The target is the addiction module toxin RelE from Candidatus Taylorbacteria.

Target sequence: MEYKIVPTKTFERTLKKLDRAVAKRALAKINKLRNNTGEIIRLHFTPKGLEGLYKYKIGEWRVLLWLDESKKEITLYRVGHRKEIYRNL

Starting antibody Fv, with VH and VL each numbered sequentially: VH: EVKLEESGGGLVQAGGSMKLSCVASGFTFSDYWMNWVRQSPEKGLEWVAEILIEENGFATHYAESVKGRFSISRDDSRSTVYLQMNNLRAEDTGIYYCTRIETSLYDALDYWGQGTSVTVSS VL: DIVLTQSPASLAVSPGQRATISCRPSESVLSSGKNLLNWFQQKPGQPPKLLIYAASNRFSGVPARFTGSGSGTDFSLNIHPMEEDDIAMYFCQQSKKLRLTFGGGTKLEIK

The two are predicted to dock like this:
Amino acid sequence: MEYKIVPTKTFERTLKKLDRAVAKRALAKINKLRNNTGEIIRLHFTPKGLEGLYKYKIGEWRVLLWLDESKKEITLYRVGHRKEIYRNL
Amino acid sequence: EVKLEESGGGLVQAGGSMKLSCVASGFTFSDYWMNWVRQSPEKGLEWVAEILIEENGFATHYAESVKGRFSISRDDSRSTVYLQMNNLRAEDTGIYYCTRIETSLYDALDYWGQGTSVTVSS
Amino acid sequence: DIVLTQSPASLAVSPGQRATISCRPSESVLSSGKNLLNWFQQKPGQPPKLLIYAASNRFSGVPARFTGSGSGTDFSLNIHPMEEDDIAMYFCQQSKKLRLTFGGGTKLEIK
């Protein structure tokens, strides 16, 4: 039932750029996705190689992720401010 | 009242492995982010690793110098944080302190253990 | 990573006088209105002890003669009046980013 959270190296790199206060809030909200994926939203337009990304809103911040329902895995791709998160995507 | 007690240090050959433990008392351990910080004459104080709490999925992060070689973990039922150190190098020699994050003090490292000494011979 | 540059590396101060230690982060340590710069004292054979958190707040039990000030990328620890018990190493440390960093330390001695 519960999803496994799998961070990527890109996610880790973007997480470490955040202030600790923001990172704390993001990690707590991400952990809740293990049991409730109802608030993630499919992105309709993604570059080749990044098909199937979802966004998850945390105040002014966003987490980009993939959802694999068959494996019960959430793969974290990126975290950042809503104004910056899609840059170089 | 807050007490942190490290153990498991000693002499080890380069390339070897060692596991440190830190037993906590005097506070609700499961509510606190825990850290390892090391100290050597050459590098001074150097943060090593941090482990978060259950609310944050027990996320971990590491100093670049130890990433891929060291692993931090915790057992909340035993109020204990661990540091597994693999592929040890001479540069890892130092005193290893266990310390906690106090969020009401804006993530200050408010209490430290006495430290355990690690010597890596080449 | 945020690099913290402390100066001086060593300082000798007469009892009763003022000791001033500087810490300059490579980028601002301001987060949500707070300057997340801490100060530690370390006496020989002992672990570091927290003195000042968030730039200017004394930790419990720290004497009033220790004061922290500054903002952004320029911080100071002042000890006045200097006492023999204050002979120690002093370190600044930032808690703004996930990866915590420390300054190189300042050795404080009696002149």

Every structure and every statement about binding here comes from prediction, and none has been measured.

## Variant 1: VH N56G

VH N56, in CDR-H2, hydrogen bonds to the backbone of target K24, and glycine removes its side chain altogether. Predicted affinity decreases sharply, so the starting sequence remains the working design.

The binder shifts on the target, and VH G56 only grazes target A28 and N31. This position probably needs a side chain to seat the loop against the target helix, and the flexibility of glycine may add to the cost.

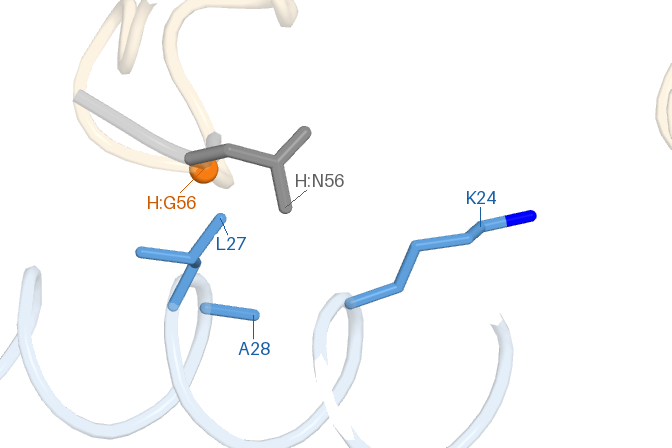
VH N56G near target K24, L27 and A28, with the old side chain in gray, the new residue in orange and target residues in blue. The close-ups each come from a single predicted structure, whose polar contacts are dashed; the text goes by what most predictions agree on, which may be fewer bonds.

## Variant 2: VL L98P

In CDR-L3, VL L98 rests against target L15, K16 and A23, while its backbone hydrogen bonds to target R20. Replacing it with proline is predicted to be severely damaging, and the mutation is dropped.

No reliable pose emerges, so the new contacts are unknown. Proline restricts the backbone and lacks the reach of leucine, which could both distort the loop and leave a largely nonpolar patch of the target uncovered.

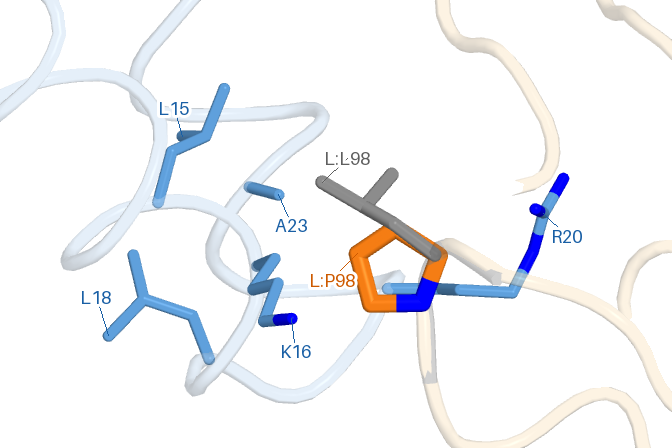
VL L98P with target L15, K16, L18, R20 and A23.

## Variant 3: VH E55F

Phenylalanine replaces VH E55, a CDR-H2 residue that lies against target A28 and uses its backbone to hydrogen bond to target N31. Computed binding goes down a long way. The working design keeps its glutamate.

VH F55 makes neither contact and only brushes target K32. The bulky ring may not fit where the slimmer, flexible glutamate lies along the helix, so its extra hydrophobic surface finds little to cover.

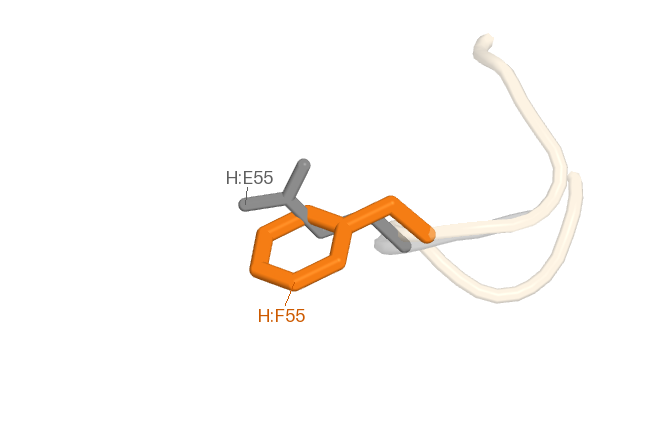
VH E55F, with the old binder laid onto the new pose and no target residue near enough to draw.

## Variant 4: VL L98R

This mutation puts arginine in place of the CDR-L3 leucine that contacts target L15, K16 and A23. The result is a large decrease in predicted affinity, and the leucine stays.

The complex cannot be modelled with confidence. Arginine would bring a positive charge onto a nonpolar patch flanked by target K16 and R20, both positive themselves. Taken with the proline result, this suggests that the site prefers an uncharged aliphatic side chain with the reach of leucine.

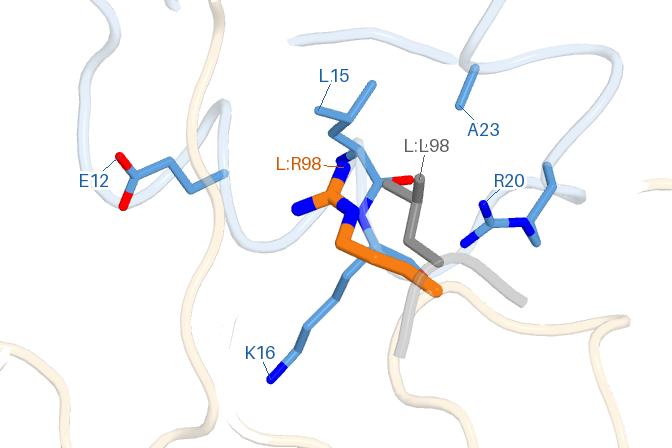
VL L98R laid onto the earlier design's pose, beside target E12, L15, K16, R20 and A23.

## Variant 5: VH D107Y

VH D107, in CDR-H3, forms salt bridges with target R20 and K24 and also packs against that arginine. With tyrosine here, computed binding goes down steeply, and the variant is set aside.

The pose is too uncertain to assign contacts. The likely cause is the loss of a carboxylate that serves two basic residues one helical turn apart. A neutral ring can replace neither salt bridge, and it needs more room.

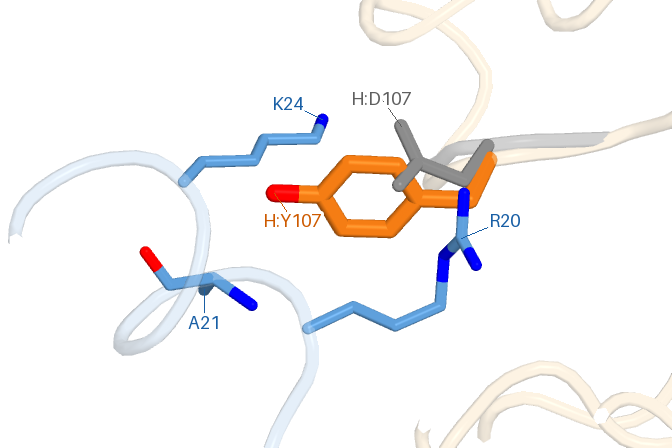
VH D107Y laid onto the earlier design's pose, with target R20, A21 and K24.

## Variant 6: VL R99Q

VL R99, in CDR-L3, holds its positive charge close to that of target K16. The change to glutamine is predicted to be advantageous, and VL R99Q enters the working design.

VL Q99 now packs against target K16. Glutamine is still long and polar but carries no charge, which plausibly relieves the repulsion and lets the two side chains lie together. Elsewhere, VH D107 loses its packing against target R20 but keeps its salt bridges.

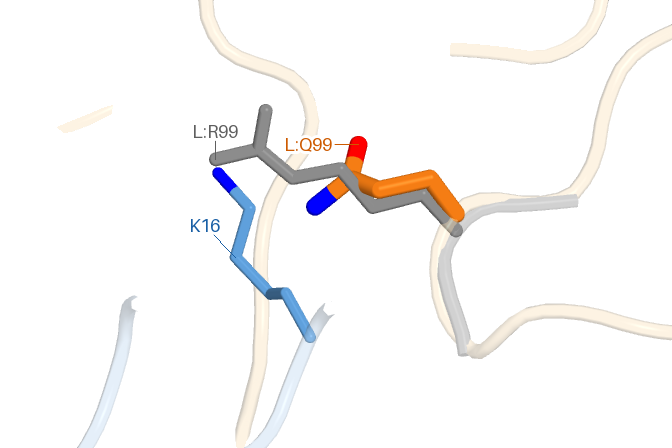
VL R99Q beside target K16.

## Variant 7: VH E55A

Alanine shortens the CDR-H2 glutamate that touches target A28 and, through its backbone, target N31. Predicted affinity falls far below that of the working design, so the mutation is not kept.

There is no dependable pose to inspect. Alanine could in principle make the same backbone hydrogen bond, which points to the side chain as the missing piece. Since a small and a large nonpolar replacement both fare badly, the shape or charge of glutamate probably matters on this basic face of the target.

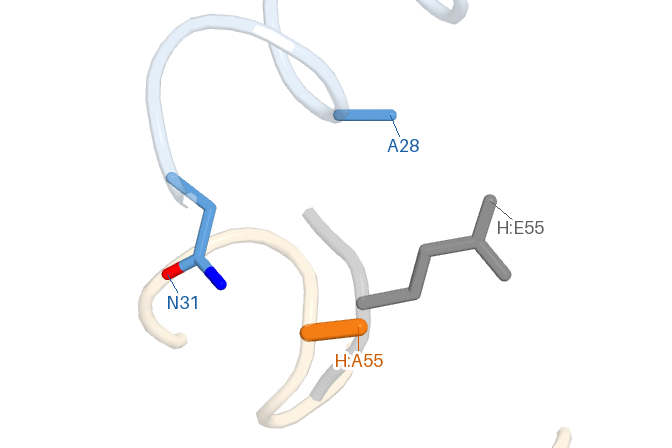
VH E55A with target A28 and N31.

## Variant 8: VL L30F

VL L30, in CDR-L1, makes only glancing contact with target D19. Phenylalanine is predicted to be tolerated, with no clear gain or loss, and the working design retains leucine.

VL F30 has no consistent contact with the target, although VH D107 regains its packing against target R20. The position seems too peripheral for a larger hydrophobic side chain to matter.

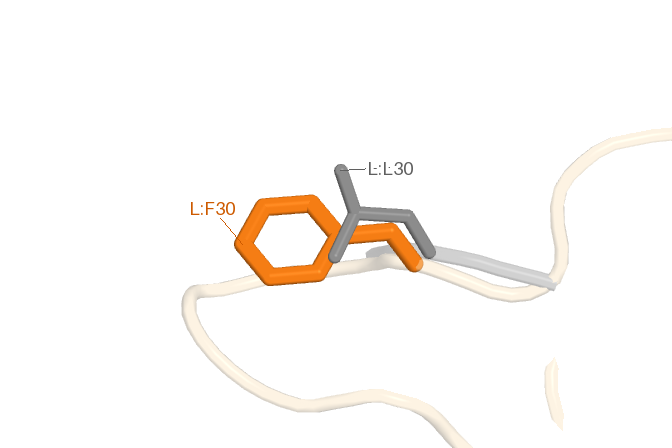
VL L30F, with no target residue close enough to be shown.

## Variant 9: VH N56Q

Glutamine adds one methylene to VH N56, the CDR-H2 residue that hydrogen bonds to the backbone of target K24. Computed binding goes up, and the working design becomes VH N56Q + VL R99Q.

VH Q56 gives up the hydrogen bond and settles against target L27 and A28. The longer side chain appears to reach a nonpolar stretch of the helix while keeping a polar tip. That particular hydrogen bond is therefore dispensable in the model, and glycine probably suffers because it offers nothing in its place.

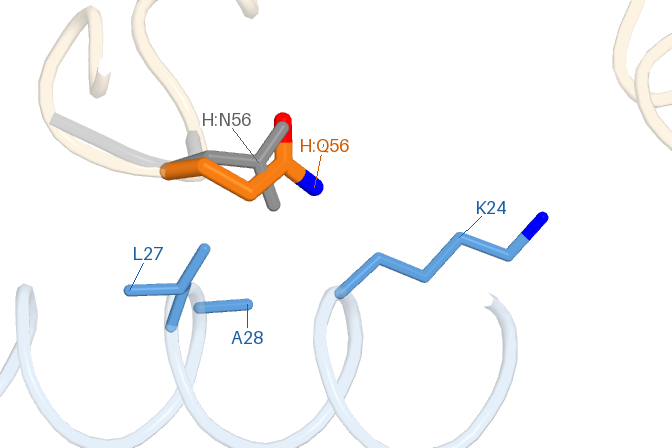
VH N56Q alongside target K24, L27 and A28.

## Variant 10: VL L100G

VL L100, in CDR-L3, lies against target R20. Cutting it back to glycine is predicted to be highly damaging, and the working design is unchanged.

VL G100 makes no lasting target contact. Target R20 picks up a hydrogen bond from the backbone of VL K97 and packing from VL L98, while the salt bridge between framework residue VH K67 and target E12 disappears. The new contacts evidently do not compensate. Leucine may help hold the arginine in place for its acidic partners, and glycine may also loosen the loop.

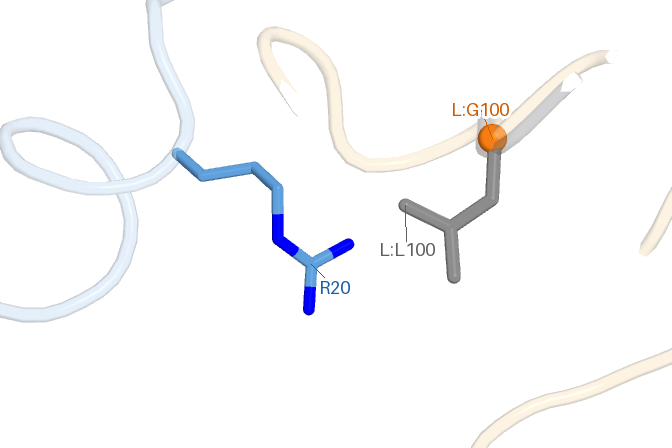
VL L100G next to target R20.

## Variant 11: VL Q99W

In the current working design, VL Q99 of CDR-L3 touches target K16 only lightly. Swapping it for tryptophan leaves predicted affinity about level, so glutamine is carried forward.

The ring packs against target K16, whose salt bridge passes from VH E64 to VL D1, and VL L98 gains contact with target R20. Two very different neutral residues thus perform alike. This suggests that the earlier gain at this position owes more to removing the positive charge than to a particular shape.

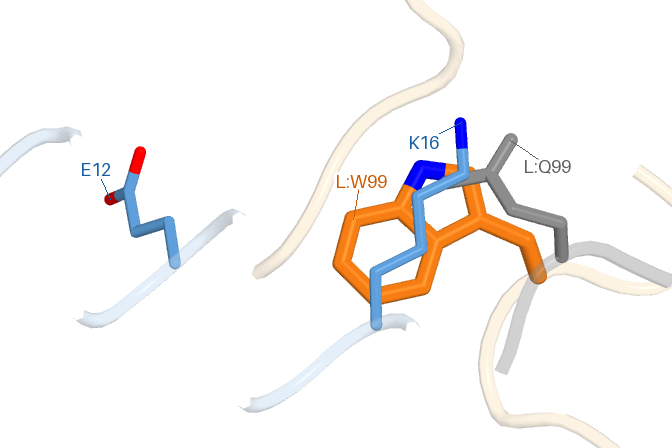
VL Q99W with target E12 and K16.

## Variant 12: VH W33Y

VH W33, in CDR-H1, packs against target R20 and K24, and tyrosine puts a smaller aromatic ring in its place. Predicted affinity increases. The working design is now VH W33Y + VH N56Q + VL R99Q.

VH Y33 keeps only the contact with target K24, and the backbone of VL L98 loses its hydrogen bond to target R20. These losses do not explain the gain. A smaller ring might ease crowding around the nearby salt bridges, but that is conjecture.

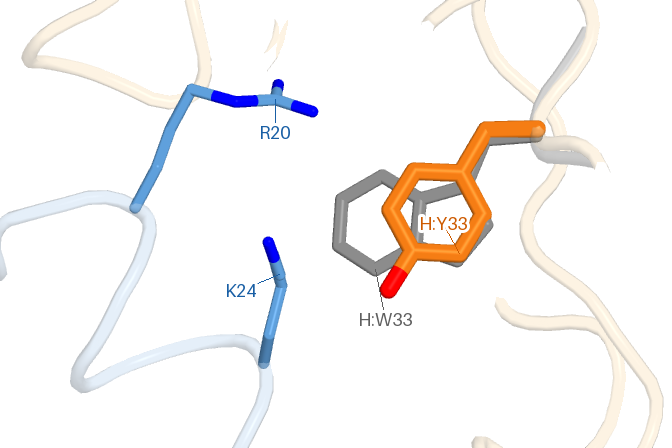
VH W33Y beside target R20 and K24.

## Variant 13: VH G57N

Asparagine adds a side chain at VH G57, a CDR-H2 position that just reaches target N31. Computed binding goes down, and glycine is retained.

VH N57 only skims target N31 and R34. Meanwhile, packing is lost between VH A59 and target L27, and between VL Q99 and target K16. Glycine may allow a loop shape that asparagine disturbs, with no firm new contact to offset the change.

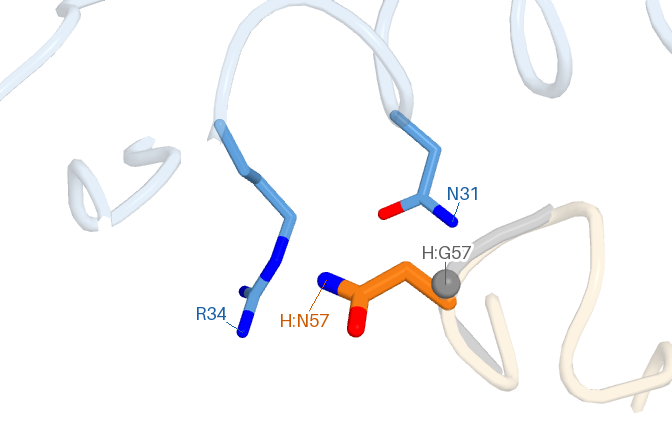
VH G57N near target N31 and R34.

## Variant 14: VL S31R

VL S31, in CDR-L1, hydrogen bonds to target D19, which sits in a loop between helices. Arginine at this position brings a steep decrease in predicted affinity, and the serine stays.

VL R31 packs against target D19 and forms a salt bridge with it, and VL K96 gains one there too. However, the new arginine also sits close to target R25, and VL Q99 loses its packing against target K16. Repulsion and bulk probably outweigh the added ion pairs, especially as target D19 already has a partner in VL K97.

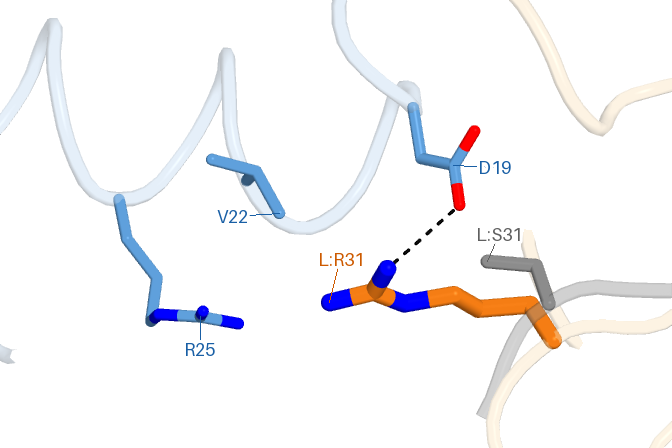
VL S31R with target D19, V22 and R25.

## Variant 15: VH A59R

VH A59, in CDR-H2, sits against target L27. Exchanging it for arginine is predicted to be strongly damaging, and the mutation is discarded.

The pose moves, and VH R59 finds no stable partner on the target. The salt bridge from VH K67 to target E12 is lost, as is the packing of VL Q99 against target K16. A long, charged side chain probably cannot fit this close nonpolar contact and displaces the binder.

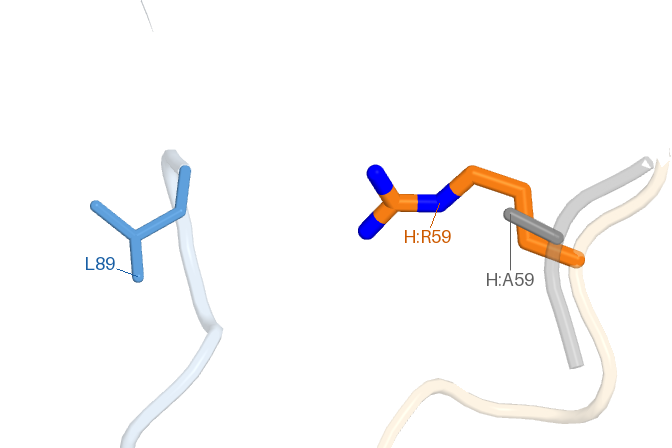
VH A59R with target L89, the old binder laid onto the new pose.

## The final design

The best design overall is VH W33Y + VH N56Q + VL R99Q. Its predicted affinity is far higher than that of the starting Fv, and its interface is modelled with confidence.

Final sequence: VH: EVKLEESGGGLVQAGGSMKLSCVASGFTFSDYYMNWVRQSPEKGLEWVAEILIEEQGFATHYAESVKGRFSISRDDSRSTVYLQMNNLRAEDTGIYYCTRIETSLYDALDYWGQGTSVTVSS VL: DIVLTQSPASLAVSPGQRATISCRPSESVLSSGKNLLNWFQQKPGQPPKLLIYAASNRFSGVPARFTGSGSGTDFSLNIHPMEEDDIAMYFCQQSKKLQLTFGGGTKLEIK

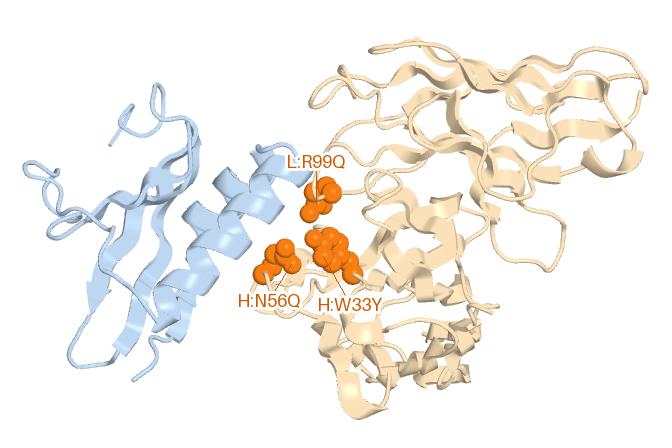
The whole final complex, with the target in pale blue, the binder in pale orange and the side chains that differ from the start as orange spheres.

## What this target wants from a binder

The site is mostly helical and rich in basic residues, and the predictions favor meeting it with acidic side chains. VH D107 pairs with target R20 and K24, and tyrosine is a poor substitute. VH E50 also pairs with target R20, and VH E64 with target K16, while VH K67 and VL K97 meet the acidic target residues E12 and D19. The roles of those four binder residues rest on modelled contacts alone, since no variant changes them.

Around the charges, the predictions favor closely fitted packing: leucine at VL 98 against target L15 and A23, leucine at VL 100 against target R20, and tyrosine over tryptophan at VH 33 against target K24. Along target L27, A28 and N31, CDR-H2 does best with glutamate at VH 55, glutamine at VH 56, glycine at VH 57 and alanine at VH 59. A neutral residue suits VL 99 beside target K16, and a small hydrogen-bonding serine suits VL 31 beside target D19.

The main thing to avoid is added positive charge near the target's basic residues or on its nonpolar patches, even where a new salt bridge forms. Computed binding also suffers when contacting side chains are cut back to glycine or alanine, when proline replaces VL L98, or when an aromatic ring replaces VH E55 or D107. Larger rings at VL 30 and VL 99 are tolerated but bring no predicted gain.